Editing a nanobody against a DUF6881 domain

The target is a DUF6881 domain-containing protein from Pseudomonadota, and the sequence used here may be a single domain of it. The site spans strands, a short helix and neighbouring loops, where hydrophobic and aromatic side chains lie among acidic ones. The binder is a nanobody of 118 residues. All structures and binding outcomes described here come from computation, not measurement.

Target sequence: MNFIRVNWKHDLPSEPTTIYSEVDDSGWELRKVEVFANGAMGYASKLKSAGGTGLSKEPLPSLNEIAIDPQFDPVVISPDDFERIWKTAAS

Starting nanobody: QVQLVESGGGLVQAGGSLRLSCVVSGSVSSNPTLGWYRQAPGKQRELVAAIVSSGGLKYVDSVKGRFTISKDNAKKTVYLQMNSLKPEDTADYFCNLLSYDGGIHLVWGQGTQVTVSS

Folding the sequences together gives this model.
């Protein structure tokens, strides 16, 4: 089980700028939070979703594969860091 | 969805050249990352070259000065020009595409074999 934050550098007004993912050992997303430039959040899990956010339909690439393009800045985060943002988005 | 089809592989003598093509079909978000990877028998797949979303180019050290990655947006095609080929370049070559579309996607082609004879 890994928790990942991806900062995404872009000028697209309708796309998230930060993506938080809880990912199982096979790379599948279990929960996700998308944070947009205006502070709006979408979230998704198997049971519920909001804000147009959905779970990936395929395993996430490795952090090294994501980081090939510097527009993405992936890092491993703690479970507590993920739970804080999840609680904020899904409450 | 997005499909990638490589072509242009084959058997070539050491010192020779090959040009690989990767045709991208389907809907692609703006600013994808396009790459070429290779995998030799018994080895892990390794990055060869990439065009990142800014247009910047990346190469693995062993191919710098010999290989050139390029793209033709009108043809939706990514190229790998391989010059001064060595037997060590023998591998399956795969193109891939990294993008965000409701999630981070990494899509692979089927591969094209390059064999460099001495």
């Amino acid at each position: 089980m890994n928790f990942i934050r991806v900062n995404w550098k872009h000028d697209l007004p309708s796309e998230p700028t930060t993506i938080y993912s809880e990912v199982d050992d096979s790379g599948w997303e279990l929960r996700k939070v998308e944070v947009f430039a205006n502070g709006a959040m979408g979230y998704a899990s198997k049971l519920k979703s909001a804000g147009g956010t959905g779970l990936s339909k395929e395993p996430l690439p490795s952090l090294n594969e994501i980081a090939i393009d510097p527009q993405f800045d992936p890092v491993v985060i703690s479970p507590d860091d993920f739970e804080r943002i999840w609680k904020t988005a899904a409450s | 969805q997005v499909q990638l089809v490589e072509s242009g592989g084959g058997l070539v003598q050491a010192g020779g050249s090959l040009r690989l093509s990767c045709v991208v079909s389907g809907s692609v978000s703006s600013n994808p990352t396009l790459g070429w990877y290779r995998q030799a028998p018994g080895k892990q797949r390794e990055l060869v070259a990439a065009i990142v979303s800014s247009g910047g180019l990346k190469y693995v050290d062993s191919v710098k000065g010999r290989f050139t990655i390029s793209k033709d947006n009108a043809k939706k095609t990514v190229y790998l020009q391989m010059n001064s080929l060595k037997p060590e370049d023998t591998a399956d070559y795969f193109c891939n595409l990294l993008s965000y579309d409701g999630g981070i996607h990494l899509v692979w082609g089927q591969g094209t074999q390059v064999t460099v004879s001495s």

Residues are numbered sequentially along each chain, not by an antibody scheme, and edits always refer to the nanobody. At the start, its CDR1 and CDR2 loops meet the target's Ile68 to Gln71, while CDR3 lies over a largely hydrophobic surface that includes the target's Val6, Trp8, Ile19, Pro61, Ile66 and Phe72. Each candidate is made from the working design, the best so far, and compared with it.

The first candidate, L98F+L106F, is far inferior by the score. Both CDR3 phenylalanines keep the partners of the leucines they replace: the target's Ile66 and Phe72 for position 98, and Pro61 and Glu65 for position 106. The nanobody's Arg45 even gains a salt bridge to Glu65. The rings may fit less comfortably, but the contacts do not explain the loss.

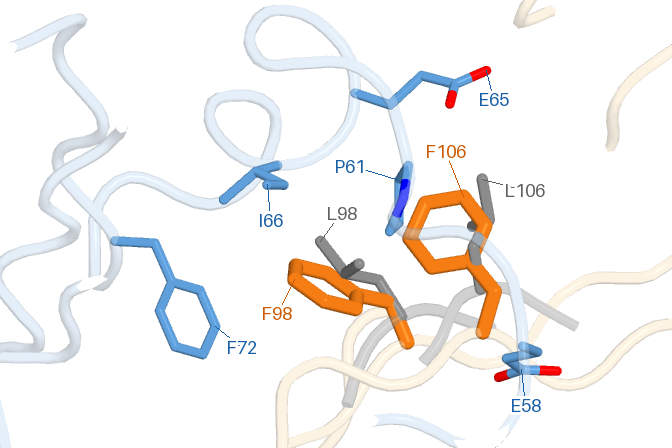
L98F+L106F near the target's Pro61, Glu65, Ile66 and Phe72, with old side chains in gray, new ones in orange and target residues in blue. Dashes in these pictures mark polar contacts in a single prediction; some don't hold up in repeat predictions, and the text doesn't count them.

V28I+S29R, in CDR1, is superior by the score and becomes the working design. Neither original residue touches the target steadily, nor does Ile28, but Arg29 forms a salt bridge with the target's Glu15. The adjacent Ser30 also settles against the target's Trp8. A long, positive side chain reaching an acidic loop is a plausible source of the gain, although the edits are not separated.

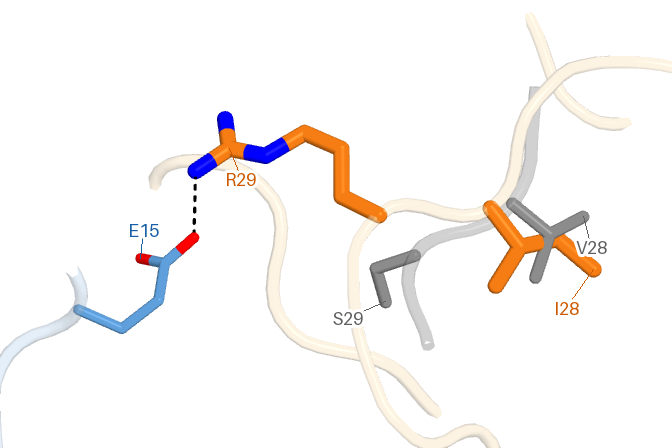
V28I+S29R, with the target's Glu15.

S30F+Y100I+I104Y proves far inferior. In CDR3, Tyr100 lies against the target's Trp8, Pro16 and Ile19 and hydrogen-bonds to Glu34; isoleucine, lacking both ring and hydroxyl, touches only Trp8 and Phe72. Tyr104 reaches the target's Ile19 and Leu60 but leaves Phe72, and Phe30 trades Trp8 for Leu12 and Glu15. The nanobody's Asn31 also loses its backbone bond to the target's Gln71. Removing Tyr100 is a likely cost, though not an isolated one.

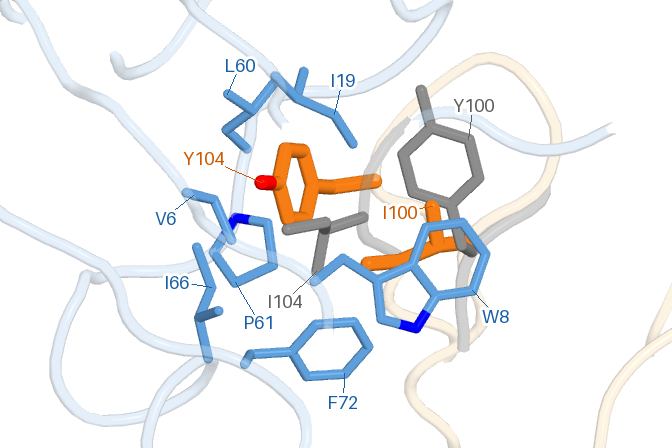
Y100I and I104Y among the target's Val6, Trp8, Ile19, Leu60, Pro61, Ile66 and Phe72.

With S53K+H105Y, the result is far inferior by the score. Ser53, in CDR2, bonds to the target's Asp69 through both backbone and hydroxyl, whereas lysine keeps only the backbone bond and rests against Gln71. Despite its charge it forms no salt bridge, which suggests that a short donor suits this spot better. In CDR3, Tyr105 gives up the histidine's contacts with the target's Ser56 and Glu58 and merely grazes Pro61.

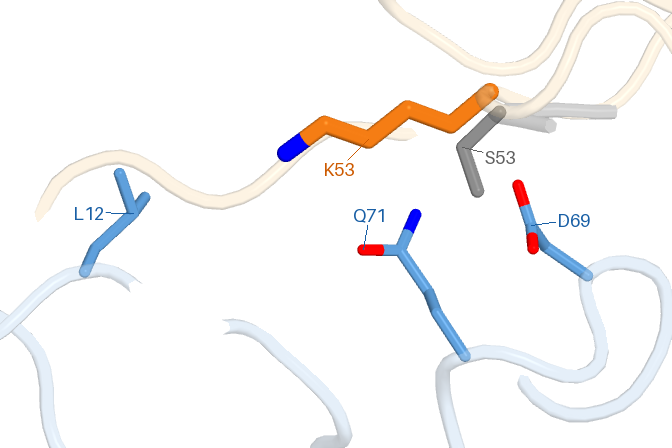
S53K beside the target's Leu12, Asp69 and Gln71.

T33V+K58L+Y100F is far inferior, and no reliable placement on the target is found. Each edit removes a polar group that makes a hydrogen bond in the working design: Thr33 to the target's Asp69, Lys58 to the backbone of Ile68, and Tyr100 to Glu34. Together these bonds may help locate the nanobody, but their individual worth cannot be read from this result.

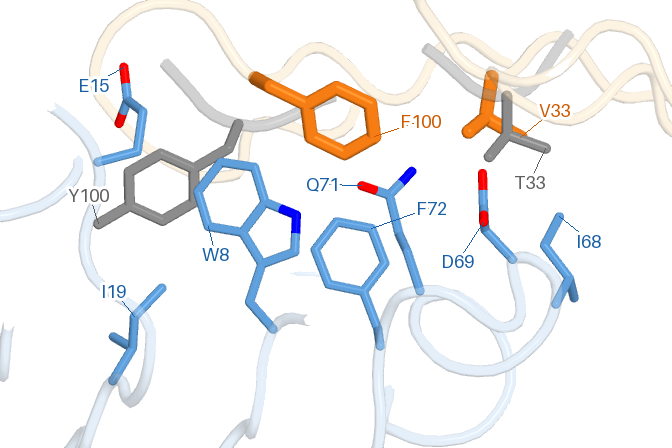
T33V and Y100F, with the target's Trp8, Ile19, Asp69, Gln71 and Phe72.

The score finds A50L+G103H about level with the working design, and it is not kept. Both original residues hardly reach the target. Leu50 now presses against the target's Ile68, and His103 bonds to Ser56 and Glu58 and touches Leu60. However, the nanobody's Lys58 loses its bond to Ile68, and His105 switches from Ser56 to Glu58, so gains and losses may cancel.

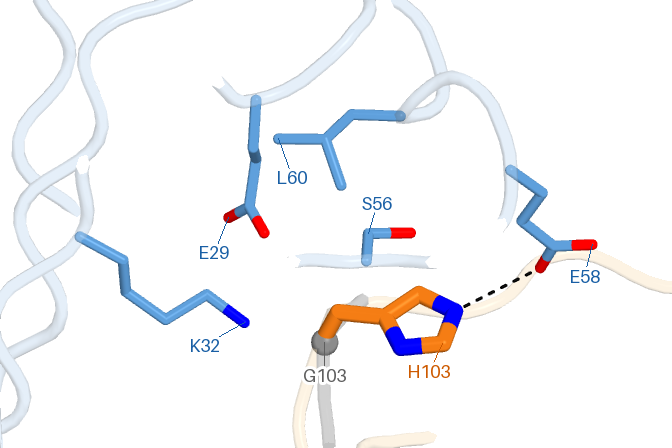
G103H near the target's Lys32, Ser56, Glu58 and Leu60.

D101R+I104L leaves the score essentially unchanged and is set aside. Position 101 of CDR3 has no lasting target contact with either charge. Leu104 retains the isoleucine's contacts with the target's Pro61, Ile66 and Phe72, though not Val6, suggesting that this hydrophobic patch can accommodate a similar aliphatic side chain.

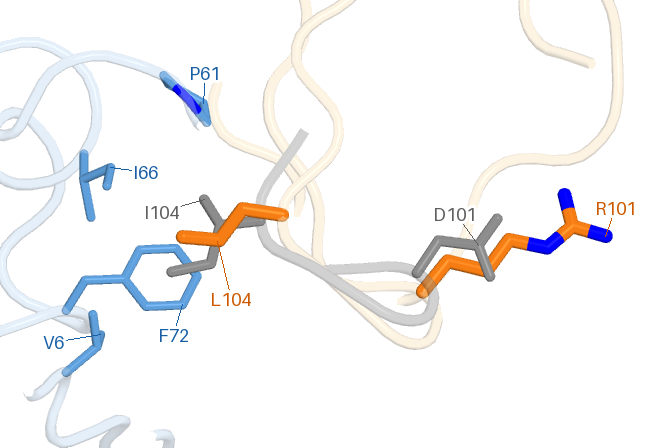
D101R+I104L, with the target's Val6, Pro61, Ile66 and Phe72.

T33I+S53G+L106I comes out far inferior. The hydroxyls of Thr33 and Ser53 both bond to the target's Asp69, but Ile33 lies against Gln71 instead, and Gly53 holds no steady contact. The nanobody shifts on the target, and its Val52 leaves Asp69 too. Ile106 adds the target's Ile66 to the leucine's partners, which probably cannot offset abandoning the carboxylate.

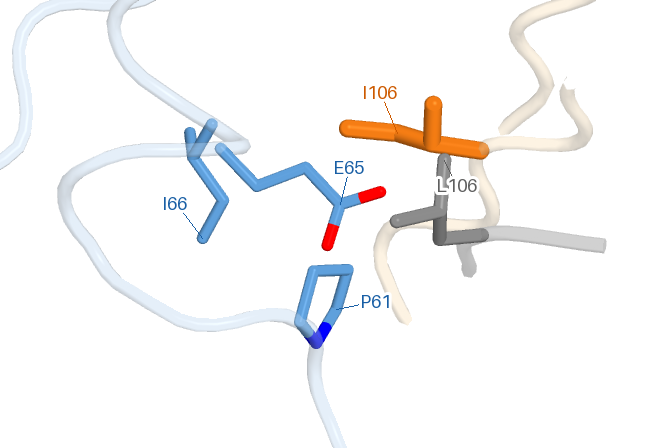
L106I beside the target's Pro61, Glu65 and Ile66.

By the score, S30I+I104P is inferior. Ile30 keeps the serine's contact with the target's Trp8 and adds Leu12 and Glu15. Pro104, however, touches only Ile66, surrendering Val6, Pro61 and Phe72. Proline's compact ring seems too short to cover this patch and may also constrain CDR3.

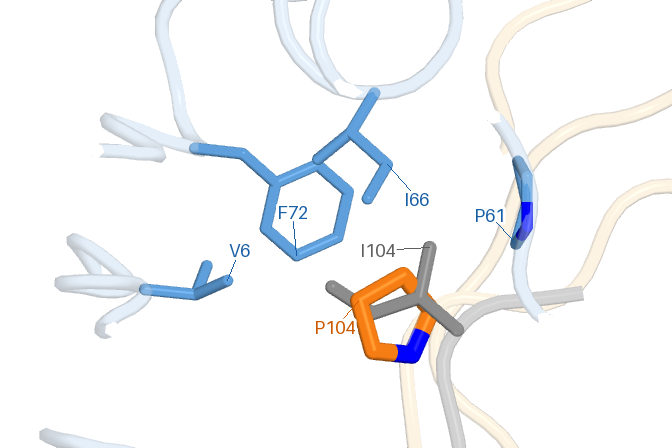
I104P, with the target's Val6, Pro61, Ile66 and Phe72.

K58H+G102L is far inferior and yields no dependable model of the complex. Histidine may lack the reach for the bond that Lys58 makes to the backbone of the target's Ile68. Gly102 bonds through its own backbone to the target's Lys32, and a side chain could disfavor the turn that permits this. Either edit, or both, could be responsible.

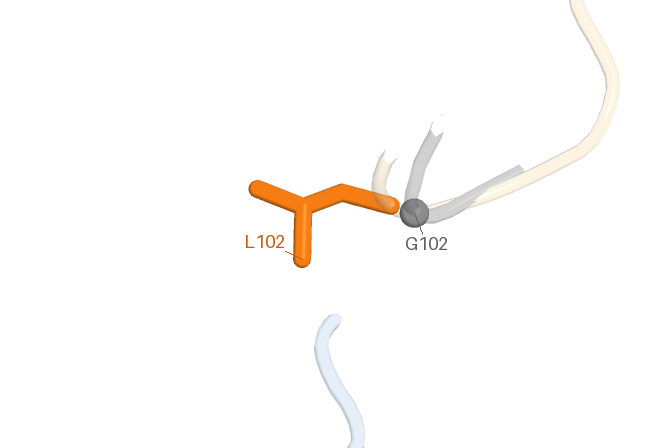
G102L, with no target residue near enough to be drawn.

For V52R+S53R+Y100L the score is far inferior, and the nanobody's position is uncertain. Two long arginines replace the compact CDR2 residues that fit against the target's Asp69 and Pro70, while leucine removes the ring and hydroxyl that Tyr100 offers to Trp8 and Glu34. Charge complementarity with Asp69 does not rescue this combination.

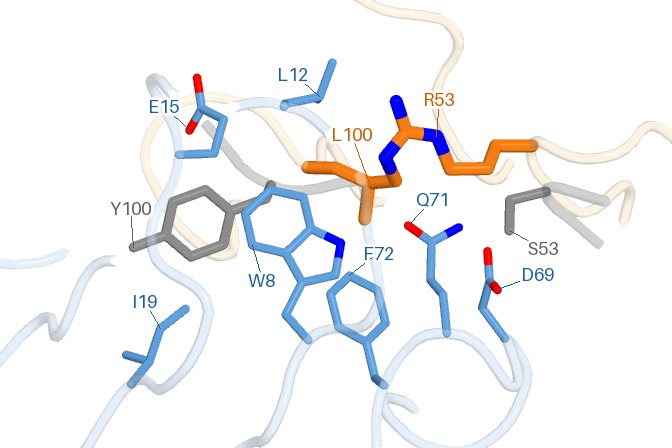
S53R and Y100L, with the target's Trp8, Ile19, Asp69, Gln71 and Phe72.

R29S+I104L+L106S is roughly equal by the score, so the working design stands. The salt bridge to the target's Glu15 disappears, and Leu104 again misses Val6. Ser106 leaves the target's Glu65 but stays on Pro61 and gains a backbone hydrogen bond to Glu58. That bond may compensate, and the bridge is evidently dispensable in this setting.

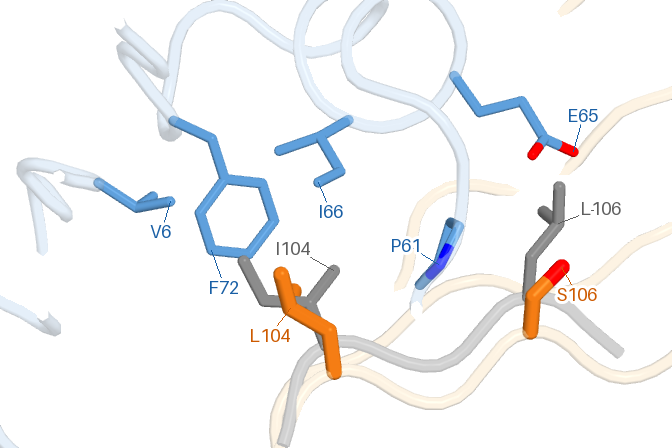
I104L and L106S among the target's Val6, Pro61, Glu65, Ile66 and Phe72.

The pair I104L+L106G is inferior. Leu104 behaves as before, but Gly106 only brushes the target's Glu58 and Pro61, where leucine rests on Pro61 and Glu65. Since I104L appears in two candidates that hold level, the missing side chain or added flexibility at 106 is the likelier cause.

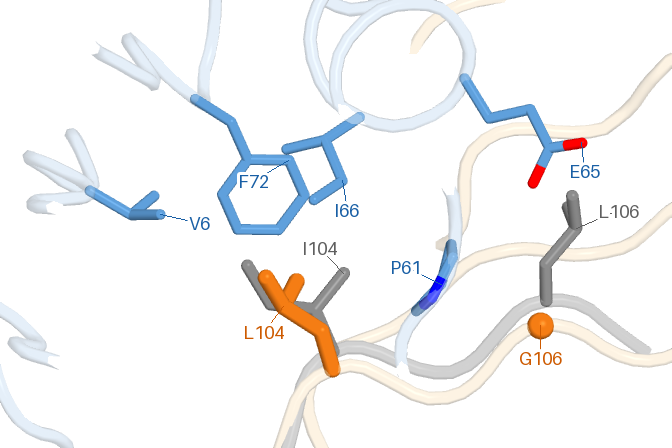
I104L+L106G, with the target's Val6, Pro61, Glu65, Ile66 and Phe72.

R29S+L106G is far inferior by the score. Gly106 again makes only glancing contact, and now the salt bridge to the target's Glu15 and the contact of Ser30 with Trp8 are gone as well. The larger drop than in the preceding candidate is consistent with a contribution from Arg29, although the two also differ at position 104.

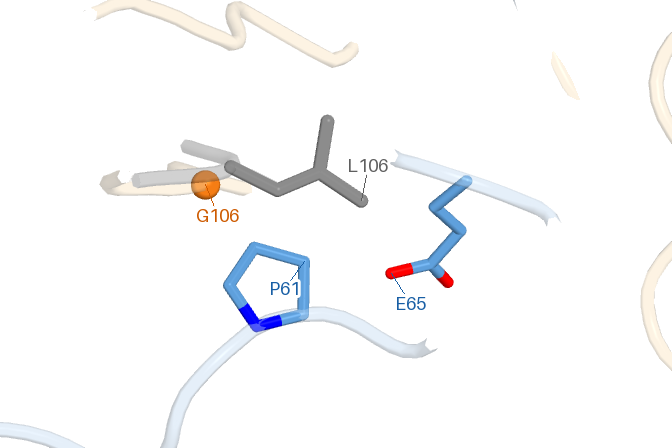
L106G next to the target's Pro61 and Glu65.

V52P+L98F+L106T gives a far inferior score. Pro52 and Phe98 keep their predecessors' partners, while Thr106 exchanges contact with the target's Pro61 and Glu65 for a backbone bond to Glu58. The nanobody's Lys58 loses its bond to the target's Ile68, and Ile104 leaves Val6. Both candidates carrying L98F fare badly, which casts suspicion on the ring without proving it responsible.

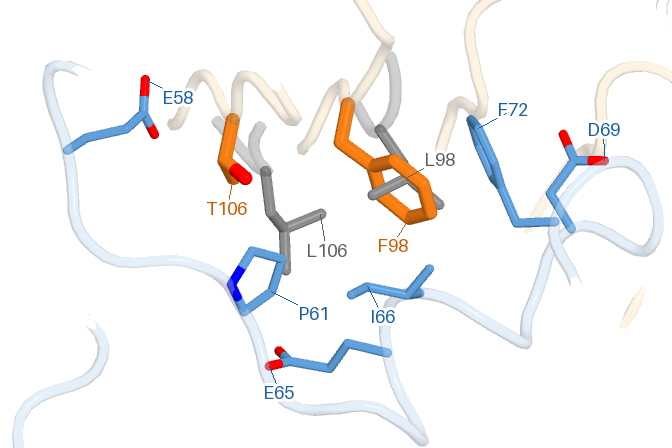
L98F and L106T, with the target's Glu58, Pro61, Glu65, Ile66 and Phe72.

The candidate R29N+I104L is inferior by the score. Shorter and uncharged, asparagine makes no steady contact where arginine pairs with the target's Glu15. Ser30 leaves the target's Trp8, and Leu104 lacks the Val6 contact. Set against the level result for D101R+I104L, this points to a real, if context-dependent, benefit from Arg29.

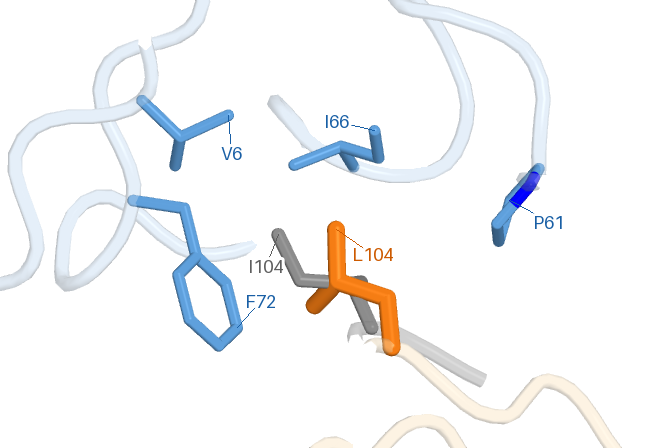
I104L amid the target's Val6, Pro61, Ile66 and Phe72.

N31P+T33S+L106Q is superior by the score and is carried forward as the working design. In CDR1, Pro31 preserves the backbone bond to the target's Gln71 and may stiffen the loop, while Ser33 keeps the hydroxyl that bonds to Asp69. Gln106 stays on the target's Pro61 but releases Glu65. The framework's Tyr37 now meets Glu65, and Leu47 and Val52 close on the target's Ile68. Those Ile68 contacts also occur in inferior candidates, so they alone cannot explain the gain, and no single edit can be credited.

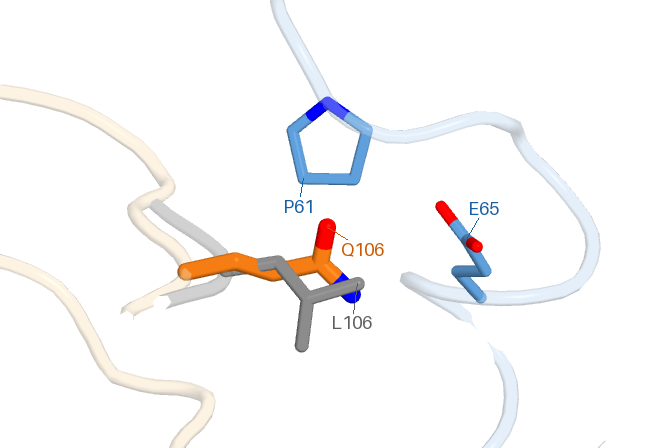
L106Q beside the target's Pro61 and Glu65.

Against this working design, V52N+S99V is inferior. Asn52 retains the target's Asp69 and Pro70 but loses Ile68, a nonpolar partner better suited to valine. Ser99 scarcely touches the target's Phe72, and Val99 has no stable contact. The nanobody's Ser33 and Lys58 also lose their hydrogen bonds, suggesting a looser fit around Ile68 and Asp69.

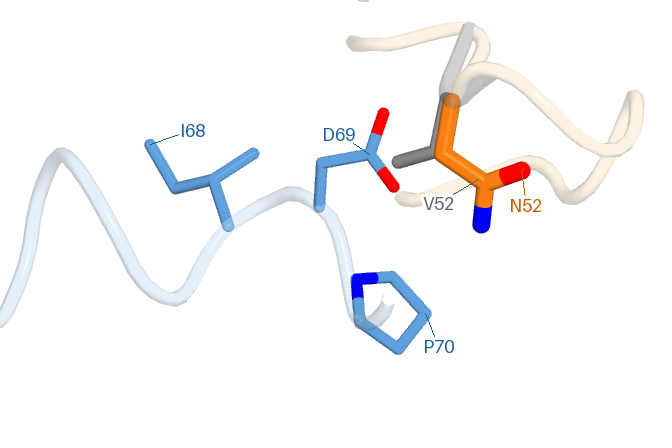
V52N, with the target's Ile68, Asp69 and Pro70.

The best design overall therefore carries V28I+S29R+N31P+T33S+L106Q. It is far superior to the start by the score, and its interface is predicted with confidence.

Final nanobody: QVQLVESGGGLVQAGGSLRLSCVVSGSIRSPPSLGWYRQAPGKQRELVAAIVSSGGLKYVDSVKGRFTISKDNAKKTVYLQMNSLKPEDTADYFCNLLSYDGGIHQVWGQGTQVTVSS

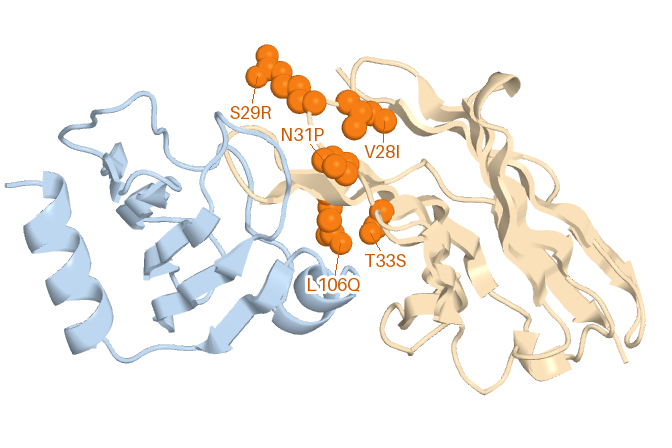
The final complex, with the target in pale blue, the nanobody in pale orange and side chains that differ from the start as orange spheres.

For this target, the predictions favor a CDR3 that covers the hydrophobic surface with moderately sized side chains: leucine at 98 against Ile66 and Phe72, and isoleucine or leucine at 104 against Pro61, Ile66 and Phe72. Tyr100 supplies a ring for the target's Trp8, Pro16 and Ile19 and a hydroxyl for Glu34, while Gly102 and His105 bond to Lys32 and Glu58. Position 106 accepts leucine, glutamine or serine, each touching the target's Pro61.

Around the target's Ile68 to Gln71, the predictions favor small hydroxyl-bearing residues at 33 and 53 for Asp69, valine at 52, lysine at 58 for the backbone of Ile68, and a backbone bond from position 31 to Gln71, which proline preserves. Arginine at 29 appears helpful, although its bridge to Glu15 is not among the final design's steady contacts. The changes to avoid, each tested only in combination, are replacing Tyr100, removing the hydroxyls facing Asp69, and placing long basic residues at 53, phenylalanine at 98, proline or tyrosine at 104, or glycine at 106.